# Side-chain chemistry at a nanobody interface with a WYL domain

A surface that mixes positive charges with aromatic rings asks a binder to accommodate polar and nonpolar groups side by side. The site examined here, on a WYL domain-containing protein from Paenibacillus, posed this problem across strands rich in lysine, arginine and tyrosine. All structures, and the effects of every sequence change, were computed rather than measured.

Target sequence: MQFEMYQHHHVSRYLDRILMSILNESPCRIHYSKNSQDTSYEVQFFKISARFGQWYATGIELSTNKYRVFRCDRITSVVEEDAQSRSHKLHHL

Starting nanobody: QVQLVESGGGLVQSGDSLRLSCTASGRDVKLDIMGWYRQAPGKRRELVADITYGGTKKYADSVKGRFTISRDNTKDTVYLQMNSLKPEDTAVYYCNAVNLEEELLYWGKGTQVTVSS

Predicted complex (target, then binder):
Amino acid sequence: MQFEMYQHHHVSRYLDRILMSILNESPCRIHYSKNSQDTSYEVQFFKISARFGQWYATGIELSTNKYRVFRCDRITSVVEEDAQSRSHKLHHL
Amino acid sequence: QVQLVESGGGLVQSGDSLRLSCTASGRDVKLDIMGWYRQAPGKRRELVADITYGGTKKYADSVKGRFTISRDNTKDTVYLQMNSLKPEDTAVYYCNAVNLEEELLYWGKGTQVTVSS
């Protein structure tokens, strides 16, 4: 269980929360910091990947139904929604 | 808006080769990663191969040594050369592209590859 993560990527406990949301098939509300702007997204994540020396989380943004890929070190908060309140639309086919 | 159009699928016999291609059109944006996923009936969509804008390649273990990915950045086109095809390679193959700056990921509509024994 103790897999050593790449320390220079700053993926801390947010990676854990995103992984839990994938396993639970439940959406997250995230805050994403880029260019000194903070944007909130509601995302159903389905994939974590490592590329370019960074961790990325991929999912469907629920308000737009667009597929998005987020750089995890730019995620400043992750709140997993209660499965009872948002357990619909688990498939994007 | 970016649209991905695949071509090159078909029905072939075990041991044959196929070459898939996928071209992105619409907005002129950098596609940091282009690649191929596949989905067989009753199975989850899985990565086959992808390639970064700079040419770094990644392959699923099941296709290493048989498949080769490449891209032409001047045409926004990605290719998958599939050699020594097996019935287990039968699936719908989907093109995929990622723009990291906009945090957007695009899918093609897919092309069927069927390998008979």

Numbering is sequential along each chain and follows no antibody scheme. Substitutions always refer to the binder, and each candidate was compared with the parent, the best design up to that point.

## 1. V98R

V98R, in CDR3, was predicted to be severely damaging. The valine had rested against target V69, whereas the arginine variant could not be placed reliably. A long, charged side chain probably suited this nonpolar contact poorly.

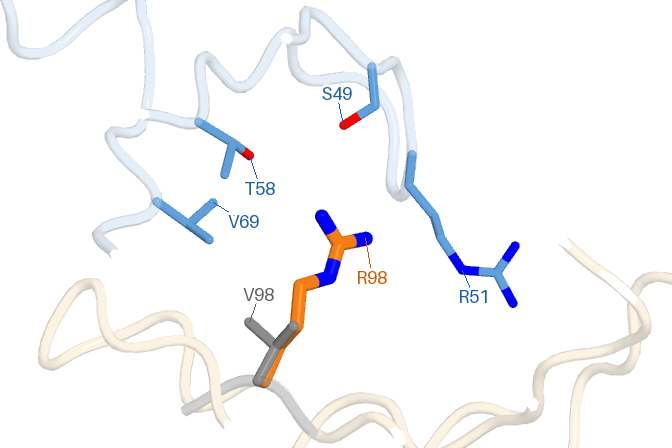
V98R near target S49, R51, T58 and V69, with the old side chain gray, the new one orange and target residues blue. In every panel, a dashed line is a polar contact in that particular model; the text counts only contacts that most of the models share.

## 2. L100I

L100I, also in CDR3, gave a far poorer predicted binder. Leucine had touched target F52, Y56 and V69; isoleucine kept only the aromatic partners. Branching nearer the backbone may have spoiled the fit, although the contacts hardly explained so large a penalty.

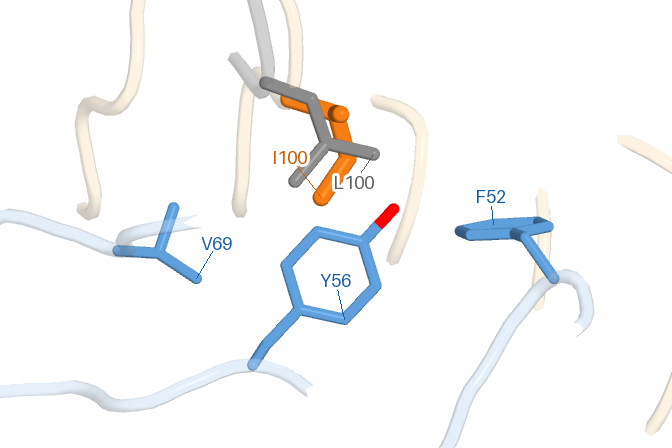
L100I with target F52, Y56 and V69.

## 3. I33L

In CDR1, I33L was predicted to be tolerated, without benefit, and was not retained. Either isomer lay against target F52. Binder E103 gained a hydrogen bond to target Y32, while contact with target V69 passed from binder L100 and E103 to L105.

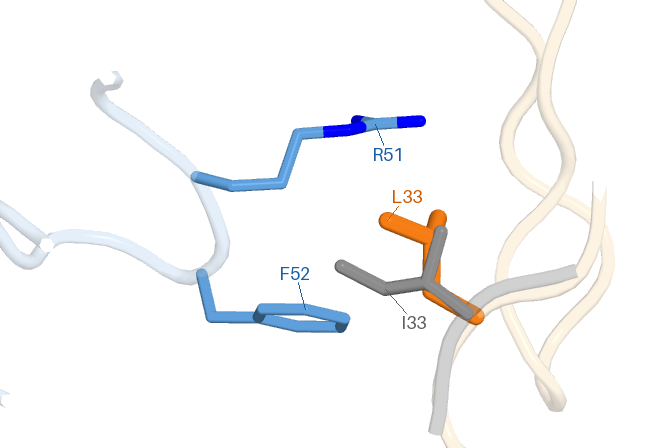
I33L with target R51 and F52.

## 4. L105F

The calculation favored L105F, in CDR3, and this candidate became the parent. Phenylalanine preserved the backbone hydrogen bond and side-chain contact with target Y67 and also reached target T58 and V69, suggesting fuller coverage of the strands. Binder E103 gained a hydrogen bond to target Y32, though L100 and E103 lost target V69, and L104 lost target K66.

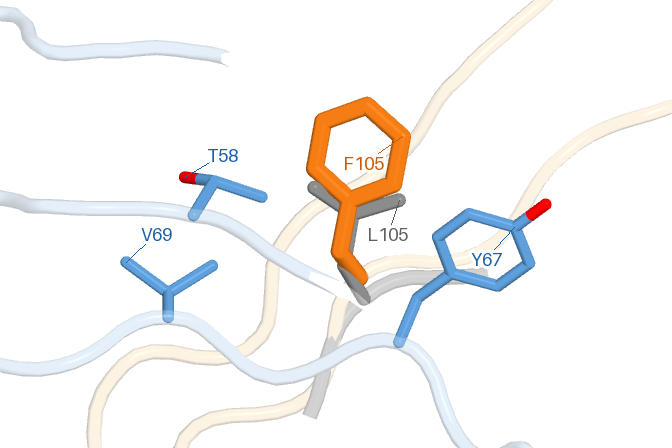
L105F with target T58, Y67 and V69.

## 5. K57A and F105M

With K57A and F105M together, the modelled interaction became stronger, and both were carried forward. Methionine kept the ring's contacts with target T58, Y67 and V69, so aromaticity appeared dispensable. In CDR2, A57 grazed target R51 where lysine had lacked a steady partner, and binder L104 regained target K66. Neither substitution could be credited separately.

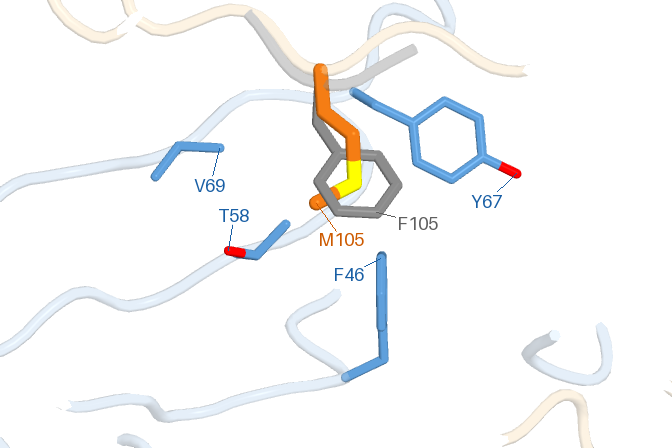
F105M with target F46, T58, Y67 and V69.

## 6. I33F

The predicted effect of I33F was strongly negative. The ring met target R51 instead of F52, and binder L100 also lost that aromatic partner. Since leucine had been tolerated here, the added bulk probably disrupted the fit around target F52.

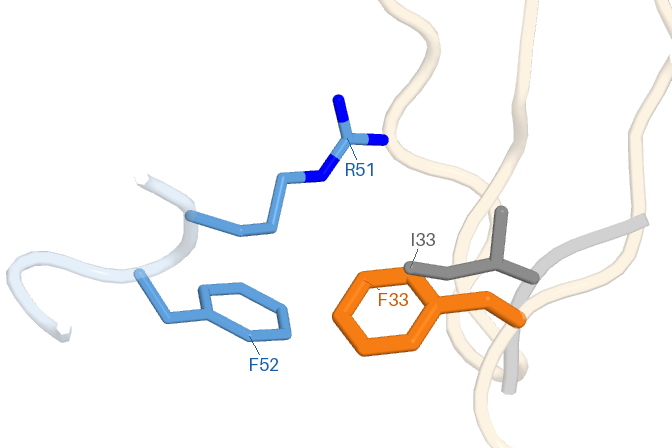
I33F with target R51 and F52.

## 7. I51D

I51D, in CDR2, was disfavored by the calculation. Isoleucine had only brushed target R51, and aspartate found no steady partner. Binder I33 lost target F52, and binder T56 lost its backbone hydrogen bond to target R51, suggesting that the isoleucine helped to position its neighbors.

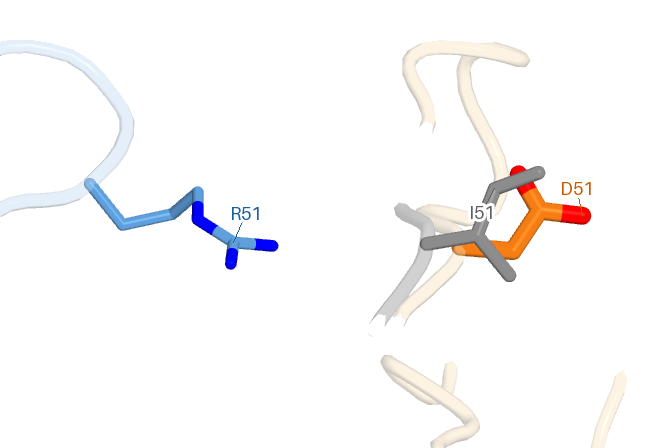
I51D with target R51.

## 8. D50R and M105V

Combining D50R in CDR2 with M105V was predicted to be highly damaging, and no dependable binding geometry emerged. The first replaced the salt-bridge partner of target R51 with a like charge; the second shortened the side chain covering target T58, Y67 and V69. Either could have been responsible.

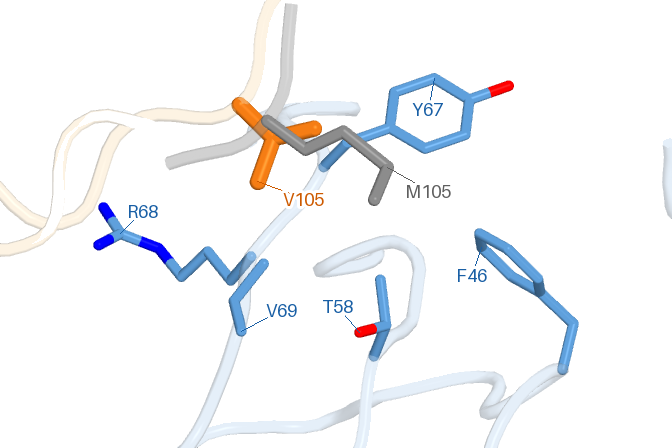
M105V with target F46, T58, Y67, R68 and V69, the variant laid onto the parent's pose.

## 9. I33V and D50N

I33V with D50N produced a poorer predicted binder. Valine still touched target F52, while asparagine reduced the salt bridge with target R51 to a hydrogen bond. Lost charge pairing was a plausible cause, though the smaller valine may have contributed.

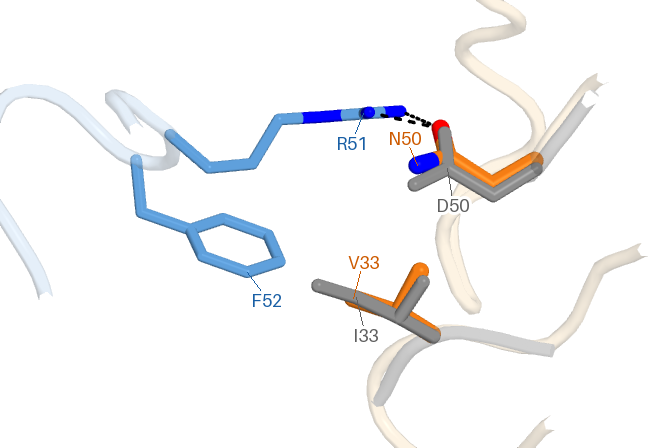
I33V and D50N with target R51 and F52.

## 10. L100F and E103N

Under L100F and E103N, the modelled interaction weakened greatly. F100 kept target F52 and Y56. N103 retained the backbone pairing with target V69 and hydrogen-bonded to target K34, but gave up the glutamate's salt bridges to target K34 and R74 and its hydrogen bond to Y32. Those losses offered a likely explanation, without excluding a cost from the ring.

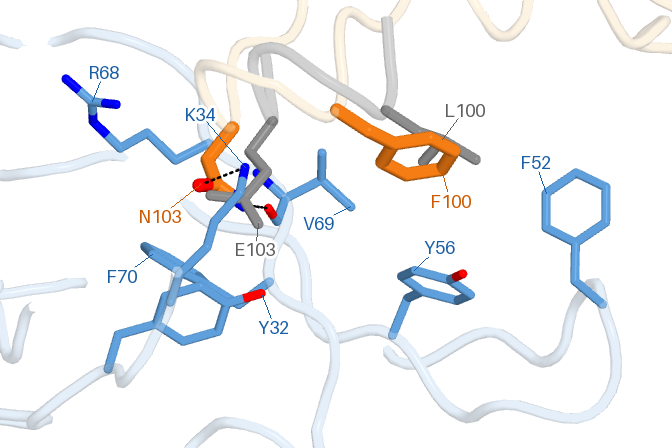
L100F and E103N with target Y32, K34, F52, Y56, R68, V69 and F70.

## 11. K58Y and L104F

The pair K58Y and L104F had a negative predicted effect. In CDR2, tyrosine removed a positive charge close to target R51 but scarcely reached that arginine, against which lysine had rested. In CDR3, F104 kept the leucine's contacts with target K66 and R68. The more visible loss therefore lay at position 58.

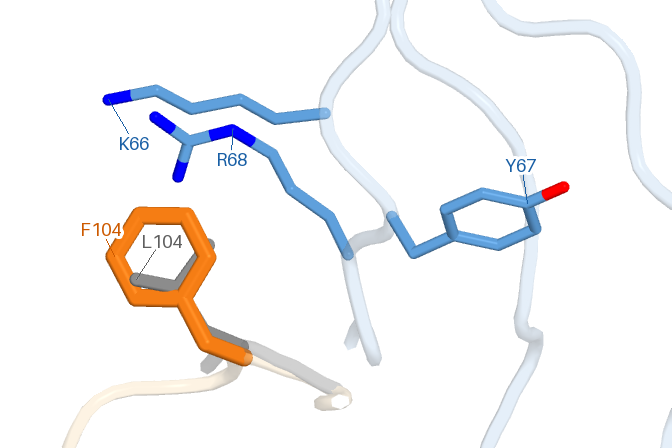
L104F with target K66, Y67 and R68.

## 12. K58M

K58M was heavily disfavored by the calculation. Methionine touched target R51 and F52, but the binder shifted: its L100 left target F52, and hydrogen bonds to target R51 and Y32 disappeared. Removing the like charge was apparently insufficient, and the new nonpolar contact may have favored a poorer arrangement.

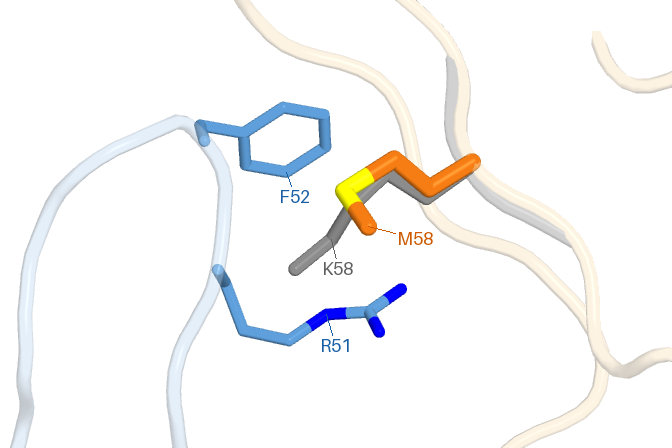
K58M with target R51 and F52, the old binder laid onto the new pose.

## 13. T52I and L100I

T52I, in CDR2, together with L100I gave a much poorer predicted binder. I52 kept target F52 but lost the threonine's contact with R51, and I100 retained only target Y56. L100I had already been costly alone, so the effect of T52I remained unresolved.

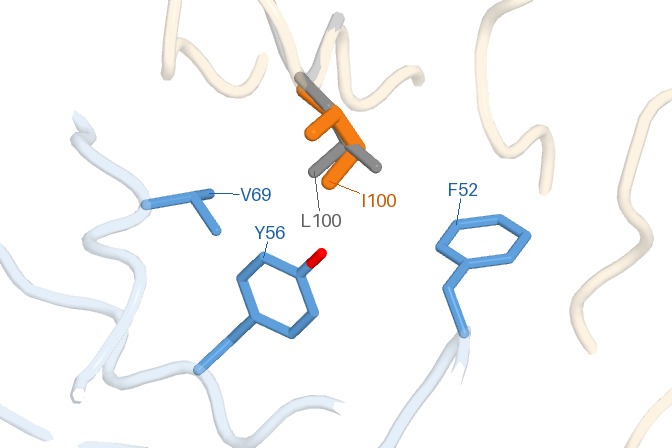
L100I with target F52, Y56 and V69.

## 14. K58E and N99S

K58E with N99S was predicted to be advantageous, and the pair entered the parent. Glutamate turned the like-charge approach to target R51 into a salt bridge, which neither tyrosine nor methionine could offer. Binder D32 gained target F52 and I33 gained target R51, though binder T56 lost its hydrogen bond and M105 left target V69. Position 99, in CDR3, had no steady contact before or after, making charge pairing the likelier explanation, although it was not isolated.

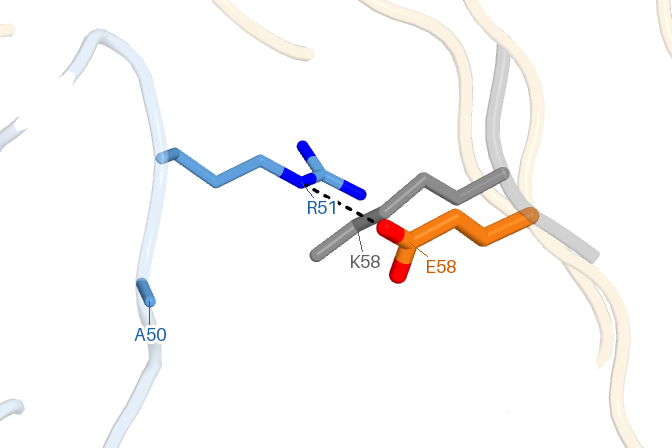
K58E with target A50 and R51.

## 15. L104F

On its own, L104F had an essentially neutral predicted effect and was not kept. The ring added target R68 to the existing K66 contact. This tolerance, albeit in a different parent, pointed to K58Y as the liability in candidate 11.

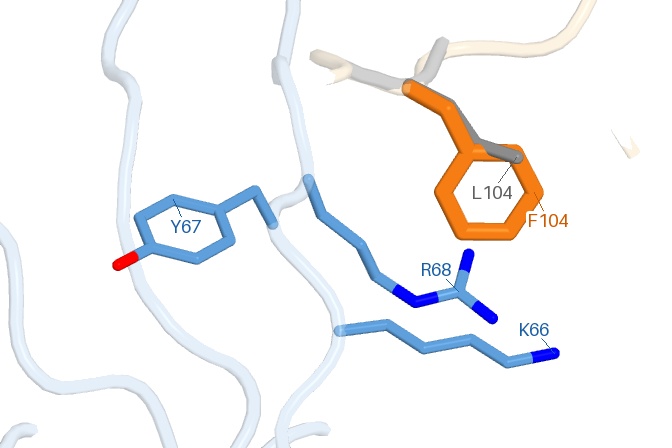
L104F with target K66, Y67 and R68.

## 16. D50N and L104P

The calculation strongly disfavored D50N with L104P, leaving the binder's placement uncertain. Asparagine removed a charge that had paired with target R51. Proline, replacing the leucine against target K66, may have distorted the backbone beside binder M105 and its hydrogen bond to target Y67.

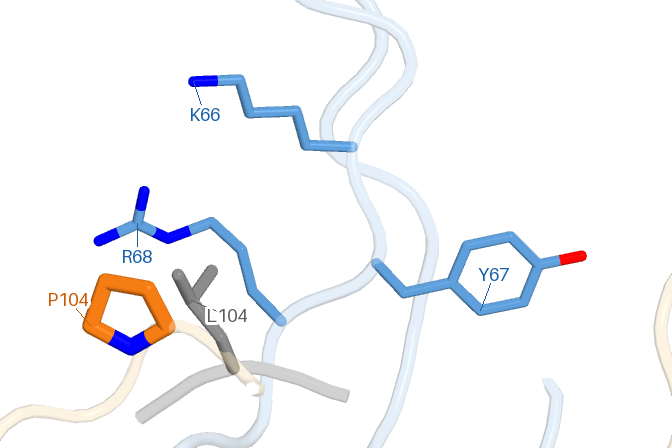
L104P with target K66, Y67 and R68.

## 17. L100E and L104G

L100E and L104G made the modelled interaction far weaker. Glutamate formed a salt bridge with target R71 and hydrogen-bonded to Y56 but abandoned F52, while glycine gave up target K66. The binder moved, breaking its E58 salt bridge to target R51. The new charge pair thus did not offset the combined losses.

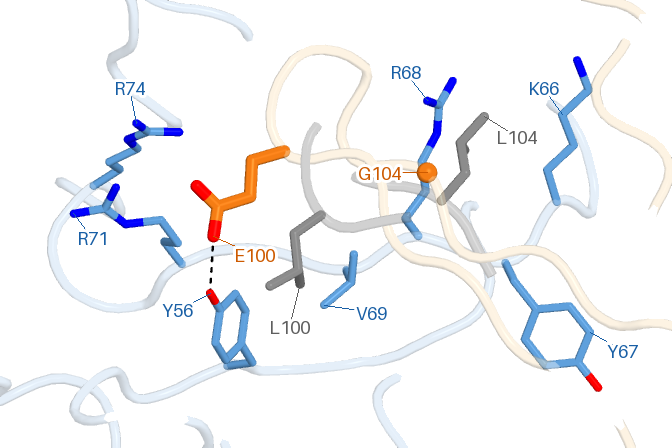
L100E and L104G with target Y56, K66, Y67, R68, V69, R71 and R74.

## 18. L100N

For L100N, the predicted effect was sharply negative. Contacts with target F52 and Y56 gave way to a backbone hydrogen bond with target K34, and in the shifted complex binder E103 lost target Y32 and R74. Taken with the other variants, this suggested that both leucine's shape and its hydrophobicity mattered.

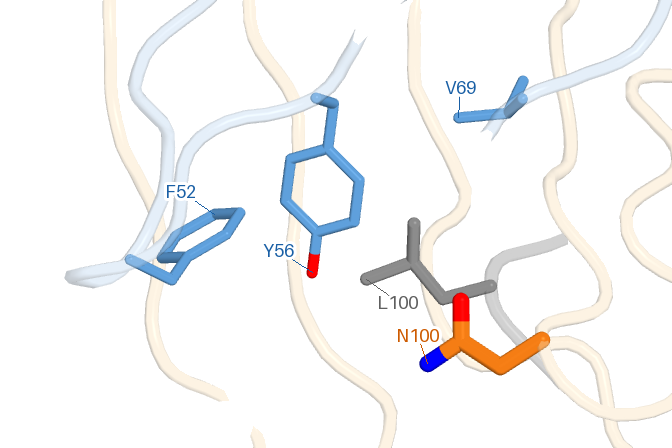
L100N with target F52, Y56 and V69.

## What the predictions favored

The best design was candidate 14, carrying K57A, K58E, N99S and L105M. It was a far better predicted binder than the starting nanobody, with a confidently modelled interface.

Final sequence: QVQLVESGGGLVQSGDSLRLSCTASGRDVKLDIMGWYRQAPGKRRELVADITYGGTAEYADSVKGRFTISRDNTKDTVYLQMNSLKPEDTAVYYCNAVSLEEELMYWGKGTQVTVSS

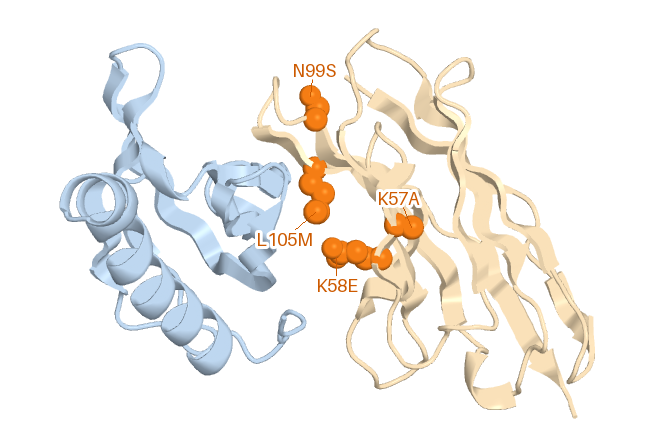
The final complex, with the target pale blue, the binder pale orange and side chains differing from the start as orange spheres.

The predictions favored acidic side chains facing the target's positive charges: binder D50 and E58 at target R51, and binder E103 between target K34 and R74. Target F52 was best met by a medium aliphatic residue at binder position 33 and by leucine at 100, which also covered target Y56.

Along the target strand, binder E103 and M105 paired through their backbones with V69 and Y67. Position 105 suited a large nonpolar side chain, with methionine finally touching target F46, T58 and Y67, while 104 accepted leucine or phenylalanine. Binder V98 covered target V69. Framework Y37 and W107 met target K47 and Y67, respectively, but were never varied.

The calculations argued against arginine at binder position 98, phenylalanine at 33, aspartate at 51, methionine at 58 and every replacement tried at 100. Removing the acid at 50 or 103, or placing proline or glycine at 104, was also disfavored, though only in combination with other substitutions.